User: The target is the flagellar FliJ protein from a Tissierellia bacterium (the sequence may be one domain of it), and the binder is an 84-residue minibinder.
Target sequence: MFKFRLQRILNHKEDIEKQKKEIFGALTIKLTEEEDILQAIEEERFITIKKSNIEKSTGNIVKLKYYDNYLKMLKERIERQTDVIERLKVEVEIAKLDMLDAVKETKAFEKIKEKDYEKYLYEEKKNEEKLIDSIVTFNTSTRDED
Starting binder: GGGGSSEEEREQREQDRLEYLYLAANYDEIARKYRAAARRLARILRTSRHLTPAERAEIIQLQILAQLRARQHEQTARLMDRLA
Structures and outcomes alike are computed, not measured: each effect is judged by how a structure prediction model scores the interface. The first design combines Y34R, L41F, E55K and R69E. What do those binder residues do beforehand, and what happens?

Model: On helix 1, Y34 lies against the target's L97 and hydrogen-bonds to D98, both side chain and backbone, while L41 rests on V90. On helix 2, E55 sits against R87, and R69 forms a salt bridge with D98 despite having the target's K20 nearby. With all four mutations, predicted binding is much weaker, so the starting design remains the incumbent. The model no longer places the binder with confidence, so the new contacts are unknown. One possible factor is charge: K55 would face R87, and E69 would face D98, like against like.

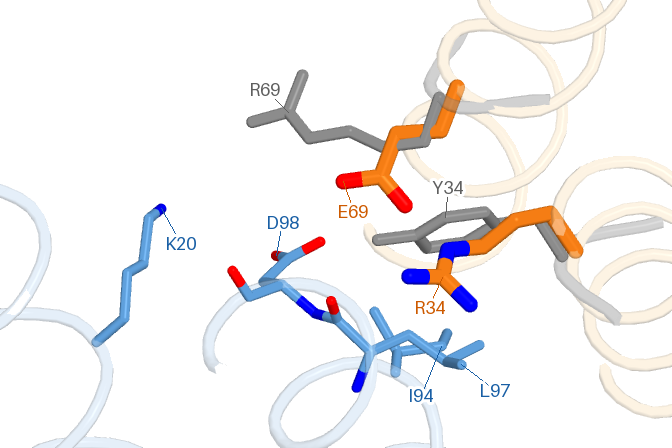
Y34R and R69E laid onto the earlier design's pose, with target residues K20, I94, L97 and D98; old side chains are gray, new ones orange and the target's residues blue. Dashes in these pictures mark polar contacts in a single prediction; some don't hold up in repeat predictions, and the text doesn't count them.

User: Next, R40L, H50Y, I59V and L62F go in together. What is at stake?

Model: R40, on helix 1, lies along the target's V90. H50, in the loop, touches R80. On helix 2, I59 covers R87 and L62 sits against E91 and I94. Predicted binding is much reduced by the set, and the incumbent stays. Again there is no trustworthy placement from which to read new contacts. Changing the size of several contact residues at once may spoil the fit, but nothing here shows which mutation matters.

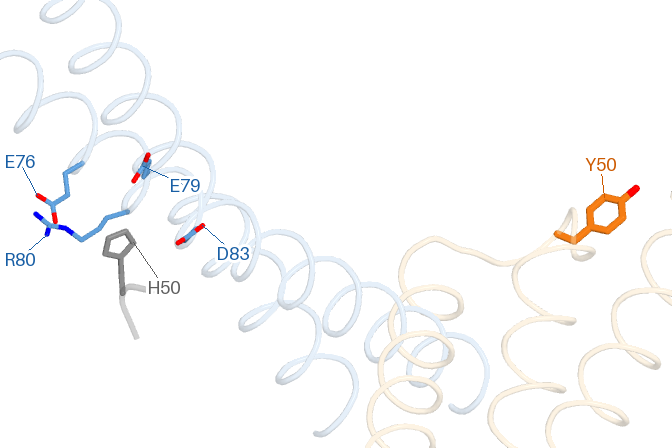
H50Y laid onto the earlier design's pose, with target residues E76, E79, R80 and D83.

User: What about E19F, R40E, H50R and L62T?

Model: E19, on helix 1, has no steady contact with the target at this stage. The other three are the residues just described: R40 on V90, H50 on R80, and L62 on E91 and I94. The outcome is a large drop in predicted binding, and none of the four is kept. The pose is too uncertain to list contacts. E40 may contribute, since it brings negative charge to a stretch of target that carries the acidic E86 and E93, but the mutations aren't separated.

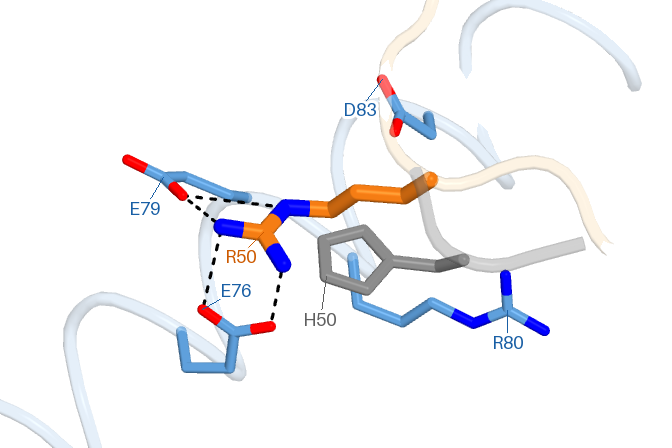
H50R with target residues E76, E79, R80 and D83.

User: Now a milder-looking set: R40K, R69M and H73Y.

Model: R40 contacts V90, R69 pairs with D98, and H73, further along helix 2, hydrogen-bonds to the target's D101. Predicted binding is much weaker here too, and the incumbent is unchanged. This time the contacts can be read. K40 still covers V90 and adds a salt bridge with E93, and Y73 keeps its hydrogen bond to D101 while lying against it. M69, however, has no steady partner. Being uncharged, it can't pair with D98, which is a plausible part of the loss, though not an isolated one.

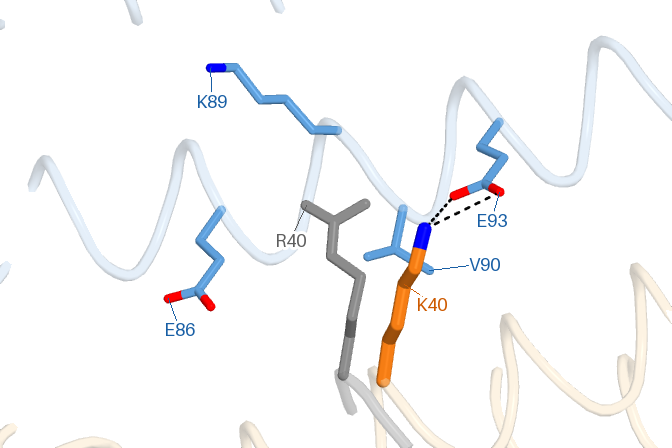
R40K with target residues E86, K89, V90 and E93.

User: A single mutation, then: L41F. Does a larger hydrophobic side chain help?

Model: L41 sits on the target's V90, in the middle of helix 1's contact face. With phenylalanine there, predicted binding is far weaker, and L41 stays. F41 touches both V90 and I94; elsewhere E19 gains a salt bridge with K111, H50 shifts to E79, and L62 loses I94. The ring may simply be too big for the spot, but the contacts alone don't account for so large a drop.

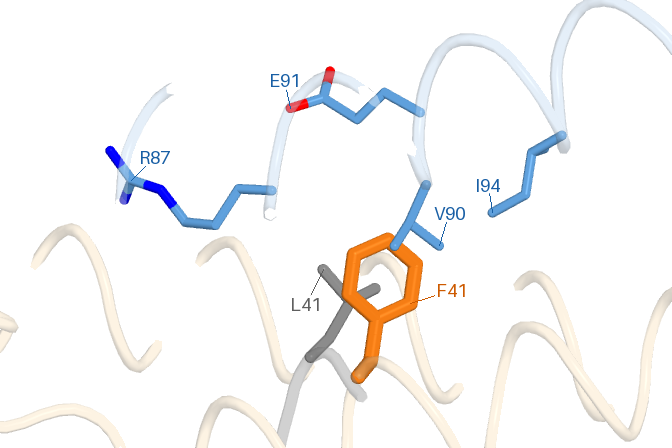
L41F with target residues R87, V90, E91 and I94.

User: Next come L18E, N26Q and D28R on helix 1, with Q61R on helix 2.

Model: None of the four original residues has a steady contact with the target. Predicted binding is essentially unchanged, and the incumbent is kept. The replacements don't reach the target either, which fits the flat result. Small shifts appear elsewhere: L62 loses I94, and the binder's E58 comes close to the target's E91, which has the same charge.

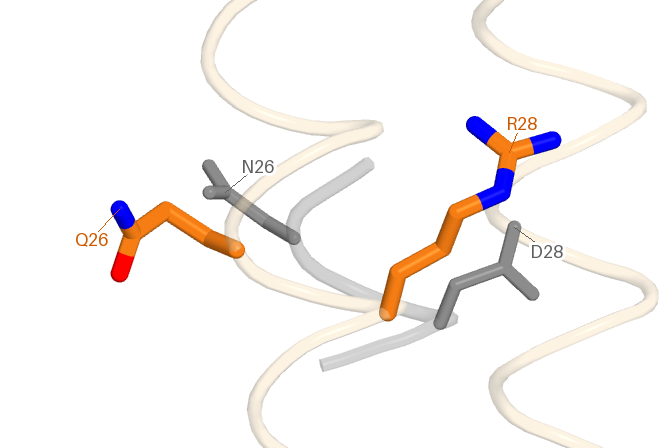
N26Q and D28R, with no target residue close enough to be drawn.

User: And I44E, H50Q and A66M?

Model: I44, near the end of helix 1, rests on the target's E86 and R87. H50 touches R80, and A66 on helix 2 only grazes I94. Predicted binding falls sharply with the three together, so none is carried forward. The model offers no reliable placement, leaving the new contacts unknown. A glutamate at 44 would sit beside E86, and that repulsion may hurt even with R87 close by.

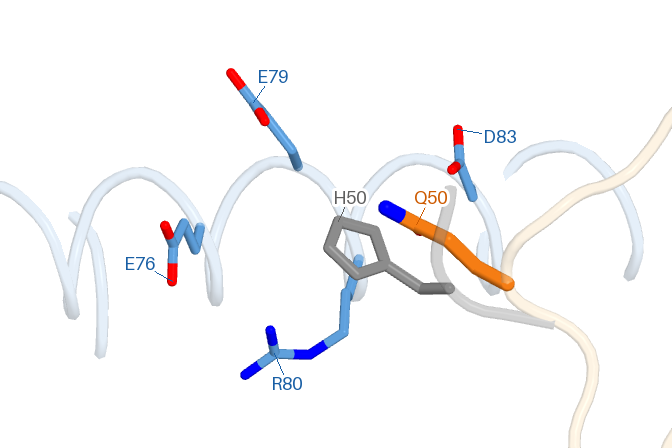
H50Q with target residues E76, E79, R80 and D83.

User: L23D is next, alone. Does L23 do anything at the interface?

Model: Not directly: L23 is on helix 1 and has no steady target contact. Even so, predicted binding is improved, and the design with D23 becomes the incumbent. D23 doesn't settle on a target residue either, so the contacts don't explain the gain.

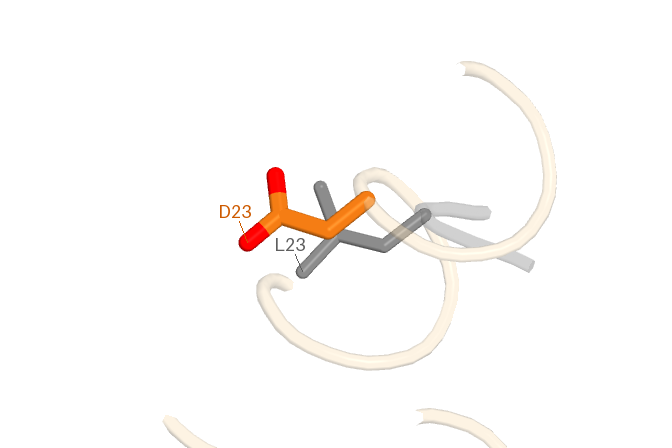
L23D, with no target residue close enough to be drawn.

User: On top of L23D, what do E19D, E55V, L62F and A66R do?

Model: In this incumbent E19 forms a salt bridge with the target's K111, and E55 forms one with R87. L62 lies on E91 and I94, with A66 lightly touching I94. The combination is predicted to bind much more weakly, and the incumbent holds. No dependable pose comes out. F62 and R66 both put more bulk near I94, so crowding is a reasonable guess, but the four mutations can't be told apart.

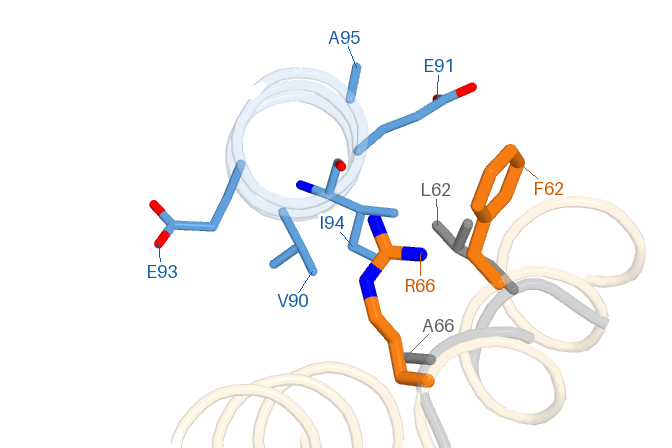
L62F and A66R laid onto the earlier design's pose, with target residues V90, E91, E93, I94 and A95.

User: Position 44 again, this time I44Y by itself.

Model: I44 still sits on E86 and R87. Predicted binding is weaker with the tyrosine, a plain loss rather than a collapse, and I44 remains for now. Y44 actually gains contacts: it reaches D83, including a hydrogen bond to that residue's backbone, and keeps E86 and R87. But L51 loses R87, and E55's salt bridge to R87 gives way to one from E58. The larger ring may disturb its neighbors more than it helps.

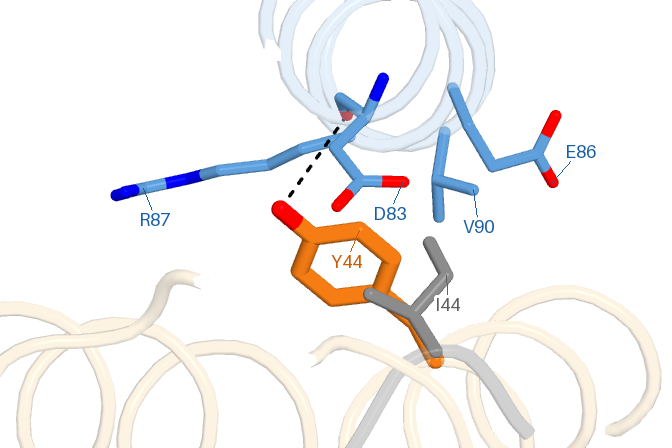
I44Y with target residues D83, E86, R87 and V90.

User: Then N26E, Y27F, R40Y and L41M, all on helix 1?

Model: N26 and Y27 make only marginal contact, with the target's K104 and D101 respectively. R40 now pairs with E86 as well as covering V90, and L41 is on V90. Predicted binding is far weaker, so all four are dropped. The placement is again too unsure to give contacts. Y40 has no positive charge with which to pair with E86, one possible contributor among four.

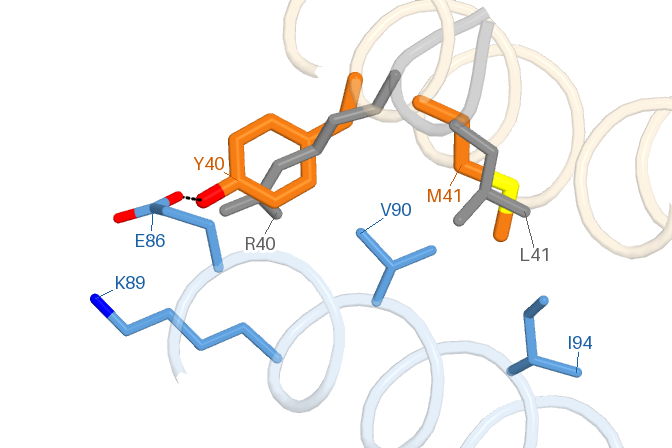
R40Y and L41M with target residues E86, K89, V90 and I94.

User: I44Y returns, now with S48K and L65Y. What do the partners touch beforehand?

Model: S48, in the loop, hydrogen-bonds to the target's D83, while L65 on helix 2 has no steady contact. Together the three give stronger predicted binding, and all are carried forward. Y44 makes the same contacts as when it was tried alone. K48 forms salt bridges with D83 and E86, and Y65 lies against I94 and D98 and hydrogen-bonds to D98. R69 also gains D101, while H50, L51 and E55 lose their contacts with R80 or R87. Since I44Y alone is predicted to be weaker, its partners probably make the difference; K48's positive charge suits that acidic patch, but K48 and Y65 aren't separated.

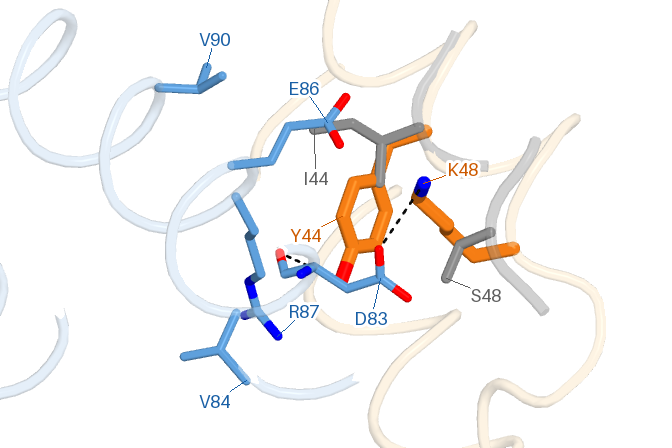
I44Y and S48K with target residues D83, V84, E86, R87 and V90.

User: Back to position 41, with L41I alone. It's a close relative of leucine, so does it matter?

Model: L41 is still on V90. The swap makes predicted binding much weaker, and leucine stays. I41 touches V90 too, and E19 regains K111, but Y44 loses its hydrogen bond to the backbone of D83. With F41 also doing badly, the position seems sensitive to side-chain shape, not just to hydrophobic character.

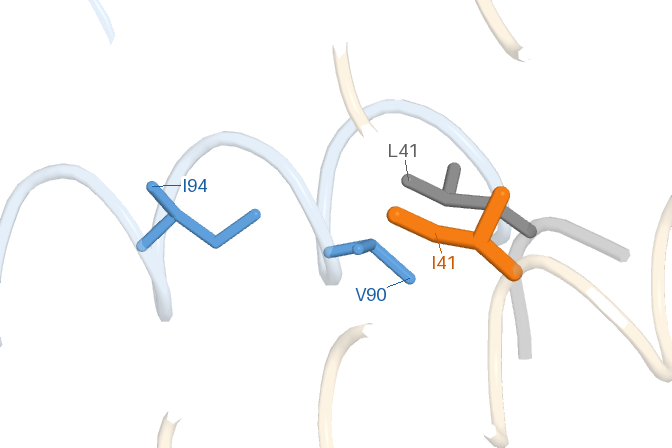
L41I with target residues V90 and I94.

User: And the reverse kind of swap on helix 2, I59L?

Model: I59 covers the target's R87. Predicted binding is reduced, plainly but not drastically, and the incumbent keeps I59. L59 still covers R87, and E19 pairs with K111, so the contacts offer no explanation.

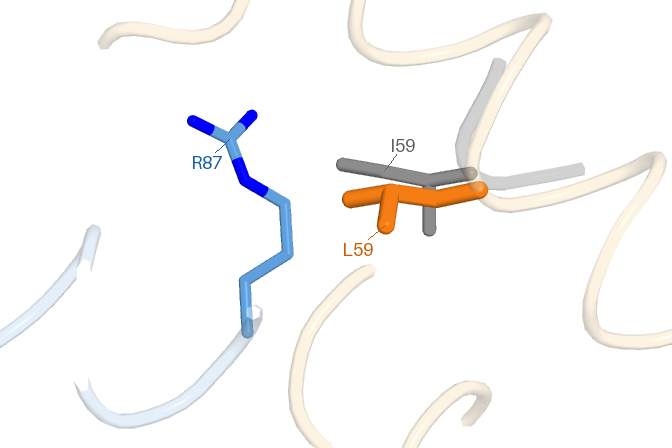
I59L with target residue R87.

User: Next, N26S, I30L, I59T and H73S together.

Model: N26 only grazes K104, and I30, also on helix 1, has no steady contact. I59 is on R87, and H73 hydrogen-bonds to D101. Predicted binding is improved, and all four mutations join the incumbent. S26 now hydrogen-bonds to K104, L30 reaches L97 and D101, and T59 both covers R87 and hydrogen-bonds to it. Y34 adds a hydrogen bond to the backbone of L97. S73 touches nothing steadily, so the bond from H73 appears expendable in this setting. The new contacts may outweigh that loss, but the four aren't tested apart.

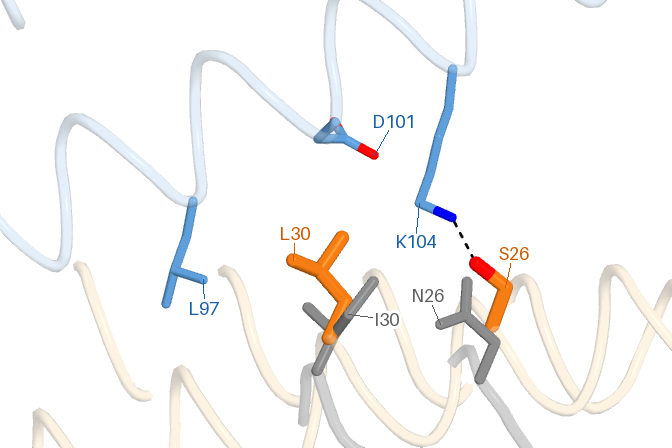
I30L and N26S with target residues L97, D101 and K104.

User: Finally, G3P near the start of the chain, R43H on helix 1 and A54R on helix 2?

Model: None of the three original residues has a steady target contact. Predicted binding is about the same, and the mutations are not adopted. P3, H43 and R54 don't touch the target either, consistent with the lack of effect. The one shift is a hydrogen bond from E55's backbone to R87.

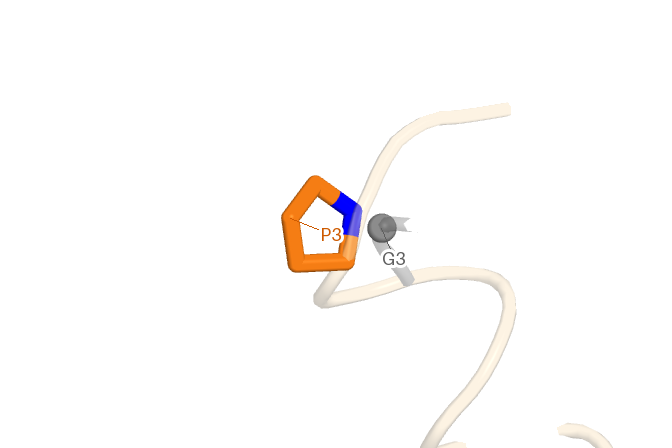
G3P, with no target residue close enough to be drawn.

User: So which design is best overall, and what does it teach about this target?

Model: The best is the incumbent before that last set, carrying L23D, N26S, I30L, I44Y, S48K, I59T, L65Y and H73S. Its predicted binding is much stronger than the starting design's.
Final binder: GGGGSSEEEREQREQDRLEYLYDAASYDELARKYRAAARRLARYLRTKRHLTPAERAETIQLQIYAQLRARQSEQTARLMDRLA

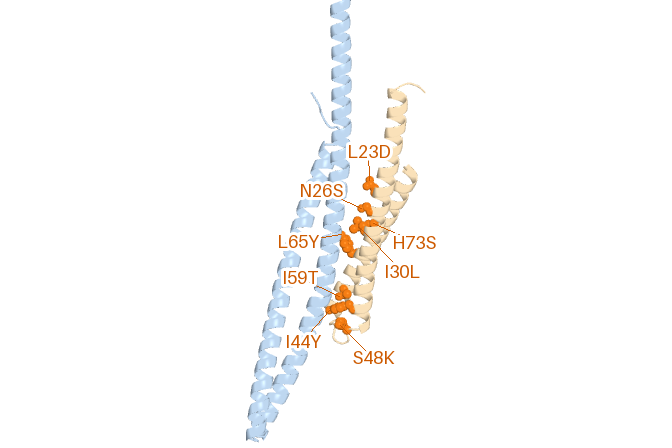
The whole final complex, with the target in pale blue, the binder in pale orange and the side chains that differ from the start as orange spheres.

The predictions favor a two-helix binder that matches three features of the target.

First, the hydrophobic line of V90, I94 and L97 is met by L30, Y34, A37, L41, L62 and Y65. Position 41 is the clearest case: leucine is favored, and F41 and I41 are each much weaker alone. Keeping L62 and A66 also looks prudent, since every set that changes either one does badly, though neither is tested alone.

Second, the acidic residues D83, E86, D98 and D101 suit positive or hydrogen-bonding side chains. K48 serves D83 and E86, Y34 and Y65 serve D98, and R69 pairs with D98 and D101. Avoid E or M at 69, and be wary of replacing R40; all of those trials fail, but always in company.

Third, the basic residues R80, R87, K104, K111 and K115 suit acidic or small polar partners: D16 and E19 for the lysines at 115 and 111, S26 for K104, E55 for R80, and E58 and T59 for R87. L59 is weaker alone, while T59 is supported only as part of a set.

Two cautions remain. Y44 is favored only alongside K48 and Y65, so a mutation's value can depend on its neighbors. And more contacts don't guarantee stronger predicted binding, while L23D helps without touching the target at all.